Mutating a nanobody against an intradiol dioxygenase domain protein

The target is a bacterial intradiol ring-cleavage dioxygenases domain-containing protein.

Target sequence: MLRIATIIGALAVSFGASAQPSCGAPTPRDAEGPFYKAGAPLRASLAEAGTKAERLVLTGRVLARDCEPLPNALLDFWQADERGEYDNAGFRYRGQLRADAEGRYRVETVMPGLYPGRPRHIHVKVQGAAGGRVLTTQIYFGDSAAPARLVAKTGRGKGALQAAFDFVLQ

Starting nanobody, numbered sequentially along the chain: QVQLQESGGGLVQPGGSLRLSCAASGSISSILFMGWYRQVPGKERELVATIDSLGKTIFADSARGRFTISRGNAKNTVYLQMNNLKPEDTAVYYCWSEYRGLGAKETWGQGTQVTVSS

All structures and outcomes here come from computational prediction, and nothing is measured in a lab.

1. What happens on mutating the binder's alanine 104 to valine? This CDR3 residue just brushes the target's Asp30. Result: The variant is predicted to bind far worse. No reliable complex emerges, perhaps because a branched side chain needs more room than this spot offers.

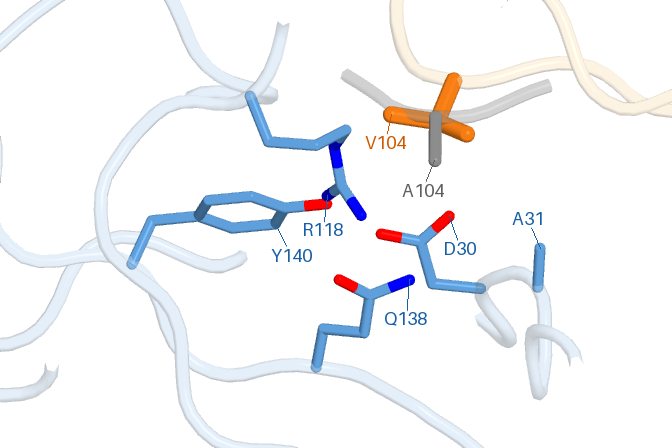
Alanine 104 to valine near target Asp30 and Tyr140, with the old side chain gray, the new one orange and target residues blue. The close-ups each come from a single predicted structure, whose polar contacts are dashed; the text counts only contacts that most of the models share.

2. What does changing glutamate 98 to threonine do? In CDR3, Glu98 rests against the target's Ala31 and forms a salt bridge with its Arg118. Result: Predicted binding is far worse. The nanobody has no convincing placement. Threonine removes the charge, but it is also shorter and branches near the backbone, so shape may be responsible.

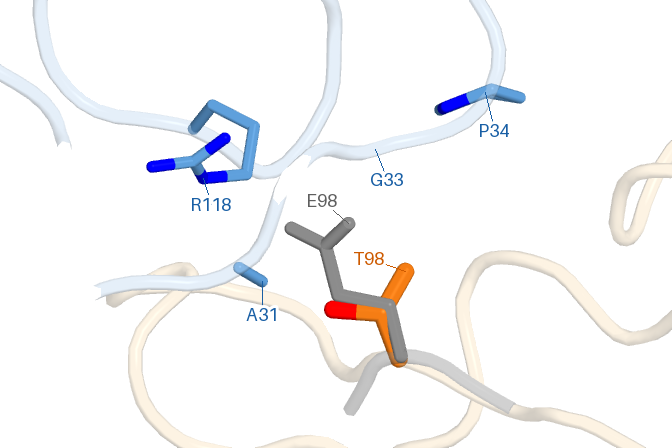
Glutamate 98 to threonine, with target Ala31 and Arg118.

3. How does a charge reversal, glutamate 106 to lysine, fare? This CDR3 glutamate lies against target Ala31. Result: This variant is predicted to bind far worse than the parent. Its position on the target is uncertain, and repulsion from the target's nearby Arg29 is one possible cause.

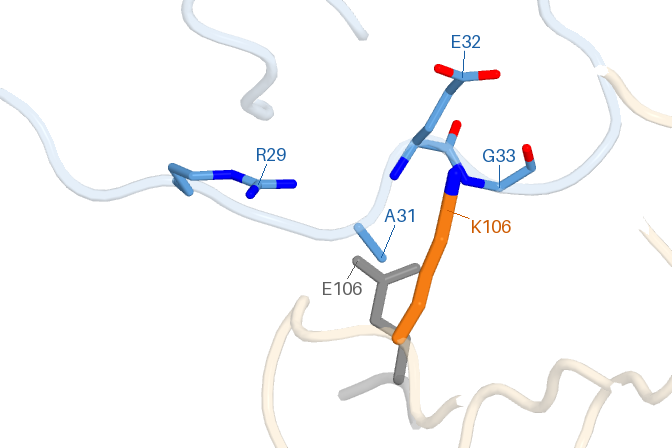
Glutamate 106 to lysine, overlaid on the parent's pose beside target Arg29, Ala31 and Glu32.

4. What about tryptophan 96 to serine? The large CDR3 ring covers the target's Gly33 and Pro34. Result: Far worse binding is predicted. There is no trustworthy pose, probably because serine cannot replace the broad, flat surface that suits a glycine backbone and a proline ring.

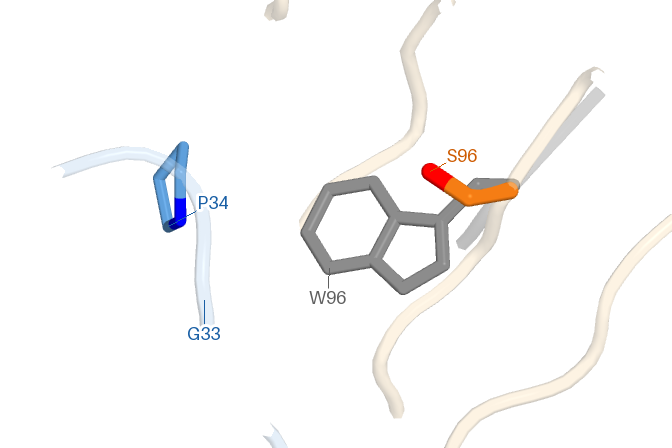
Tryptophan 96 to serine beside target Gly33 and Pro34.

5. What follows from mutating threonine 50 to tyrosine? Thr50, in CDR2, touches target Pro34. Result: The nanobody is predicted to bind much worse. It finds no clear docking position, which suggests that the bulky ring crowds the space around that proline.

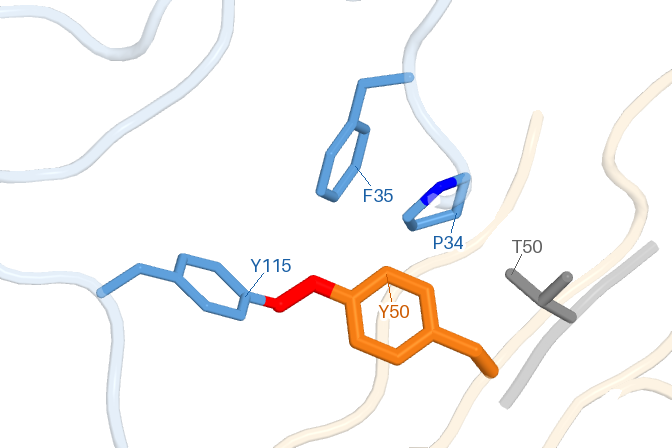
Threonine 50 to tyrosine, with target Pro34, Phe35 and Tyr115.

6. How does phenylalanine 33 to proline compare? From CDR1, Phe33 contacts the target's Pro34, Phe35 and Tyr115. Result: Modelled binding is far worse, and the starting design remains the parent. No dependable complex is found. Proline removes the aromatic ring and may also distort the backbone.

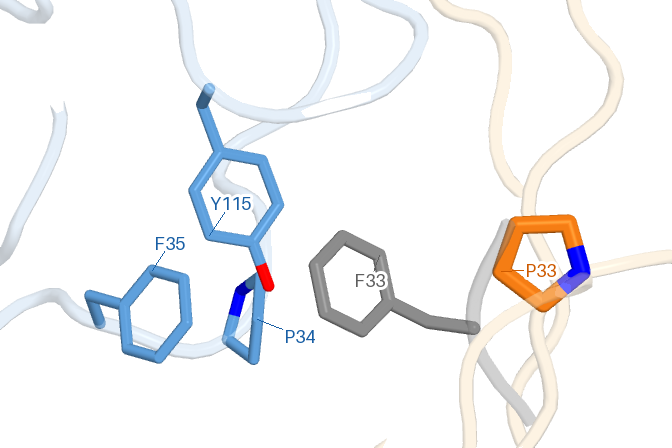
Phenylalanine 33 to proline among target Pro34, Phe35 and Tyr115.

7. What is the effect of leucine 32 to serine? This CDR1 leucine presses against target Gly117 and Arg118. Result: The variant is predicted to bind better and becomes the parent. Ser32 only grazes those residues, while the backbone of binder Ala104 gains hydrogen bonds to target Asp30 and Tyr140. A smaller side chain may let CDR3 settle closer.

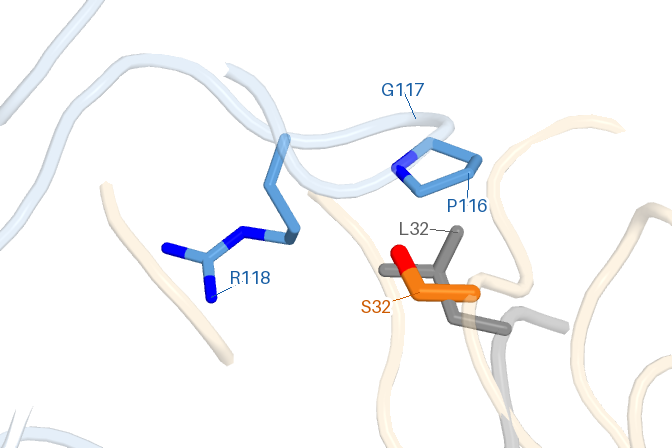
Leucine 32 to serine beside target Pro116, Gly117 and Arg118.

8. What comes of changing lysine 56 to leucine? Lys56, in CDR2, makes only glancing contact with target Tyr115. Result: Binding is predicted to be worse. Leucine touches that tyrosine just as lightly, and binder Ile58 loses its contact with target Pro34. The mutation seems to disturb its neighbourhood without adding useful packing.

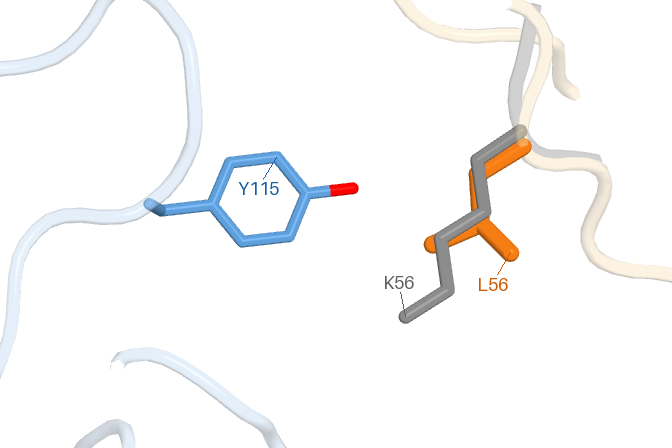
Lysine 56 to leucine near target Tyr115.

9. What about phenylalanine 33 to methionine? The parent's ring nestles among target Pro34, Phe35 and Tyr115. Result: This variant is predicted to bind far worse. It cannot be placed with confidence. Methionine is also hydrophobic, so the flat aromatic shape probably matters.

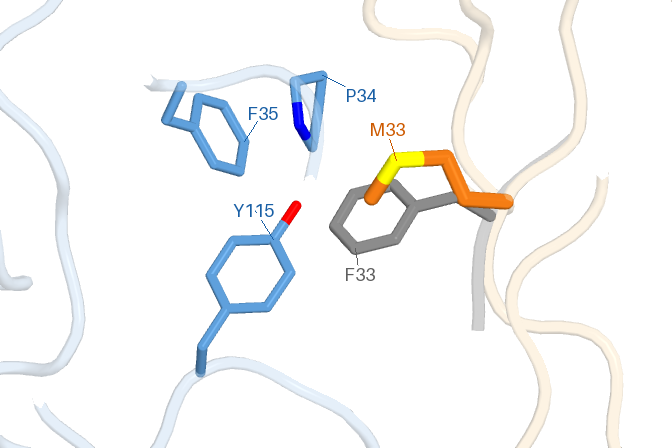
Phenylalanine 33 to methionine, with target Pro34, Phe35 and Tyr115.

10. How does the binder respond to aspartate 52 to methionine? Asp52, in CDR2, hydrogen-bonds to target Tyr115. Result: It is predicted to bind worse. Met52 makes no consistent contact, and binder Leu54 loses its packing against target Pro116. Elsewhere, binder Tyr37 gains a hydrogen bond to the target's Gly33 backbone, binder Leu47 meets target Pro34, and binder Glu106 forms a salt bridge with target Arg29. These gains apparently do not offset the CDR2 losses.

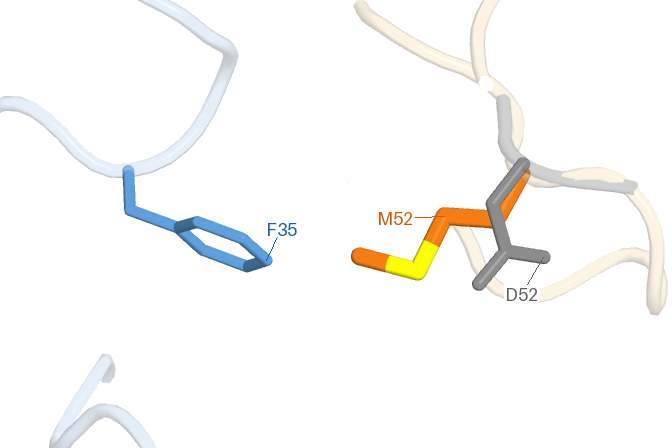
Aspartate 52 to methionine near target Phe35, with the parent overlaid on the variant's pose.

11. What does leucine 54 to aspartate do? This CDR2 leucine leans on target Pro116. Result: The prediction is for worse binding. Aspartate hardly reaches the proline, and its short, charged side chain is probably a poor partner for a nonpolar ring.

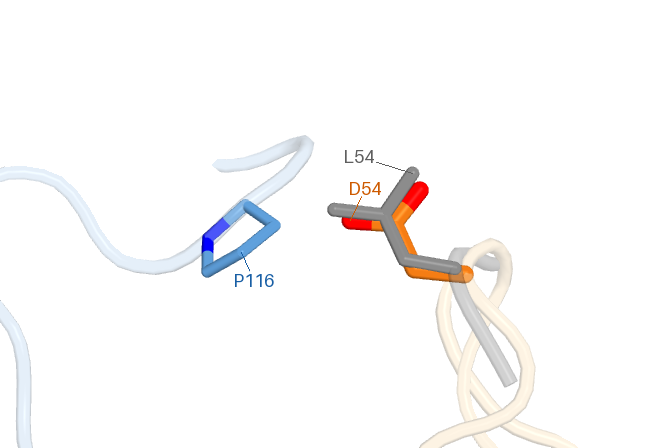
Leucine 54 to aspartate beside target Pro116.

12. How does tryptophan 96 to glycine turn out? In the parent, Trp96 still lies across target Gly33 and Pro34. Result: The variant is predicted to bind much worse. As with serine here, no reliable arrangement appears, again pointing to a need for the large ring.

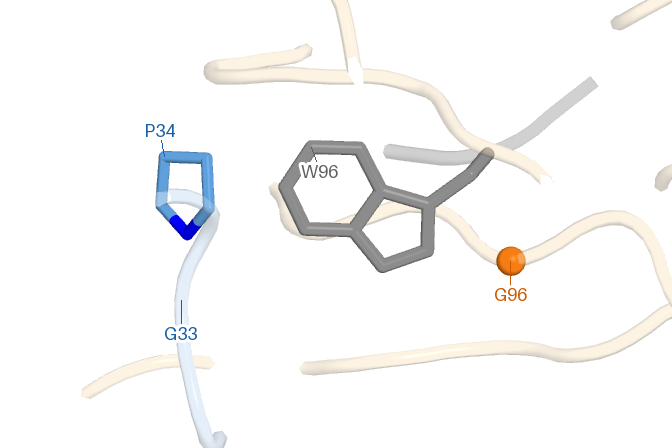
Tryptophan 96 to glycine, with target Gly33 and Pro34.

13. What happens with glutamate 98 to leucine? Glu98 still touches the target's Ala31 and pairs with its Arg118. Result: Better binding is predicted, and the mutation joins Ser32 in the parent. Leu98 only skims both target residues. Binder Ser32 gains a hydrogen bond to the target's Gly117 backbone, while binder Ile58 loses contact with target Pro34. The salt bridge thus appears dispensable here. Leucine may fill glutamate's space better than threonine does, although the two are tested in different parents.

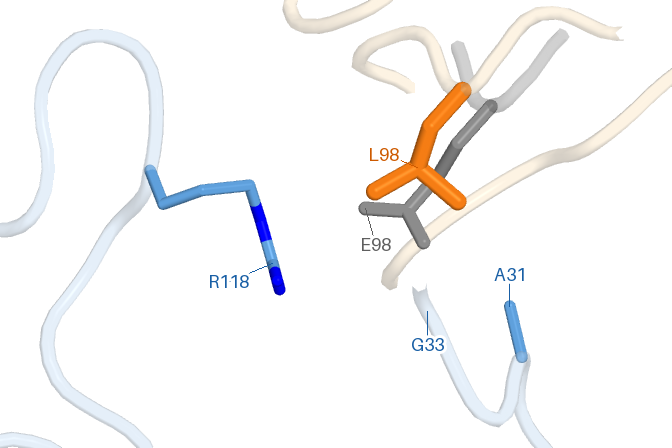
Glutamate 98 to leucine near target Ala31, Gly33 and Arg118.

14. What about a swap of isomers, isoleucine 58 to leucine? Ile58, in CDR2, now sits against target Phe35 alone. Result: This variant is predicted to bind better and takes over as parent. Leu58 contacts the target's Pro34, Phe35 and Asn88. Moving the branch farther from the backbone likely improves the fit to this patch.

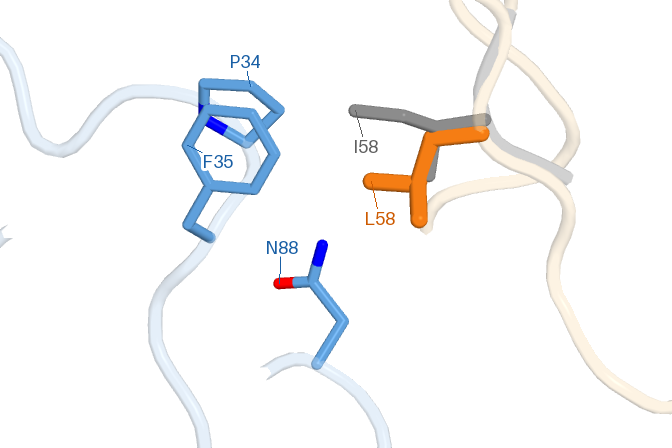
Isoleucine 58 to leucine, with target Pro34, Phe35 and Asn88.

15. What follows from arginine 100 to leucine? This CDR3 arginine makes only faint contact with target Gly117. Result: Predicted binding becomes far worse. The complex is no longer well defined, and so slight a contact does not explain the loss.

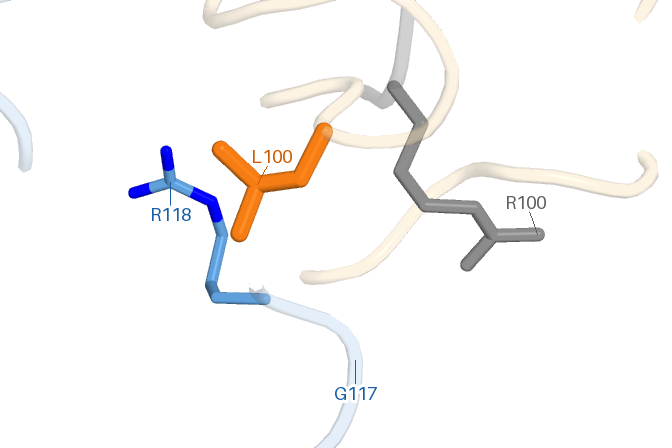
Arginine 100 to leucine, overlaid on the parent's pose near target Gly117 and Arg118.

16. How does aspartate 52 to asparagine fare? Asp52 both hydrogen-bonds to target Tyr115 and rests against it. Result: The nanobody is predicted to bind worse. Asn52 keeps the hydrogen bond but loses the packing. Together with the methionine variant, this suggests a preference for aspartate's charge or exact geometry.

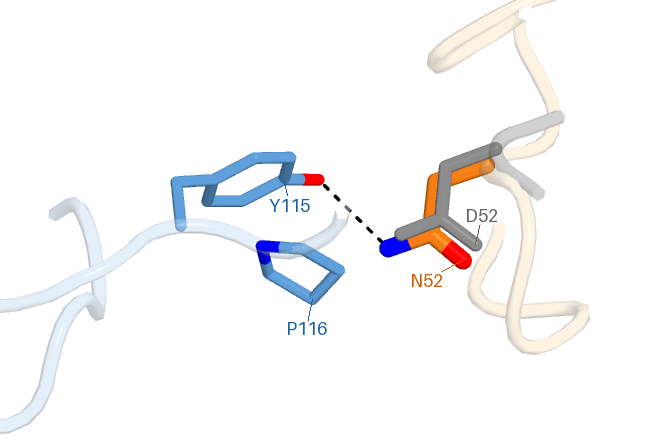
Aspartate 52 to asparagine beside target Tyr115 and Pro116.

17. What is the effect of phenylalanine 33 to aspartate? Phe33 still meets target Pro34, Phe35 and Tyr115. Result: Much worse binding is predicted. No credible pose remains, plausibly because a small, charged group is ill suited to this cluster of rings.

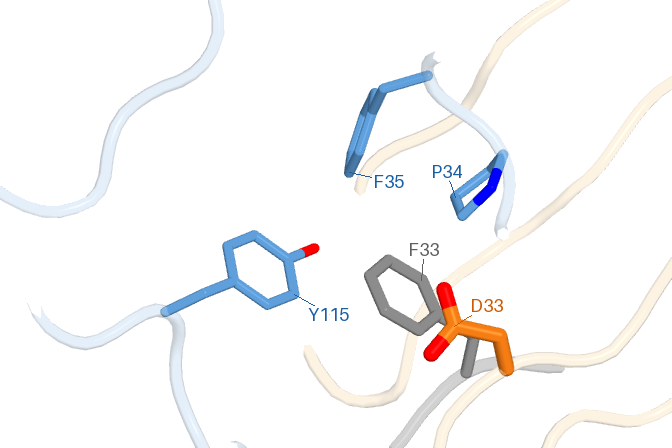
Phenylalanine 33 to aspartate among target Pro34, Phe35 and Tyr115.

18. What does leucine 54 to valine do? The parent's leucine sits against target Pro116. Result: The variant is predicted to bind about as well, and the parent is kept. Valine preserves the contact. Given the outcome with aspartate, nonpolar character seems to count for more here than exact length.

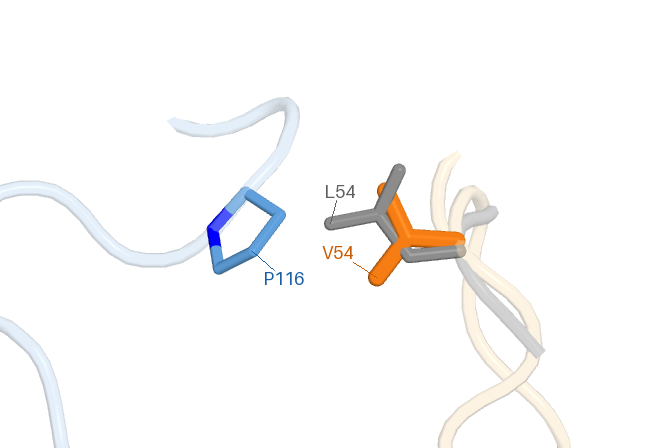
Leucine 54 to valine beside target Pro116.

The best design carries leucine 32 to serine, isoleucine 58 to leucine and glutamate 98 to leucine. It is predicted to bind far better than the starting nanobody, with a confidently modelled interface.

Final sequence: QVQLQESGGGLVQPGGSLRLSCAASGSISSISFMGWYRQVPGKERELVATIDSLGKTLFADSARGRFTISRGNAKNTVYLQMNNLKPEDTAVYYCWSLYRGLGAKETWGQGTQVTVSS

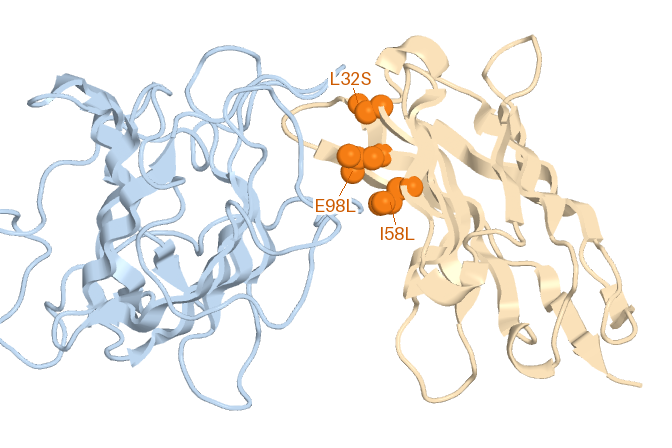
The final complex, with the target pale blue, the binder pale orange and the mutated side chains as orange spheres.

On this mostly loop-built site, the predictions favor aromatic and nonpolar side chains around the target's Pro34. The binder's Trp96 covers target Gly33 and Pro34, its Phe33 meets target Pro34, Phe35 and Tyr115, and its Leu58 extends the packing to target Asn88. Alongside these, they favor aspartate at binder position 52 to hydrogen-bond with target Tyr115, and leucine or valine at 54 against target Pro116.

They also favor small residues where backbone hydrogen bonds form: binder Ser32 at target Gly117, and binder Ala104 at target Asp30 and Tyr140. With Ser32 present, leucine is preferred to glutamate at 98. Binder Glu106 rests on target Ala31, and binder Leu102, never mutated, lies against target Ala145, Ala146 and Pro147.

The predictions argue against removing the binder's rings at 33 and 96, adding bulk at 50 or 104, and placing aspartate at 54, threonine at 98 or lysine at 106. They also disfavor leucine in place of its Lys56 or Arg100, even though both hardly touch the target.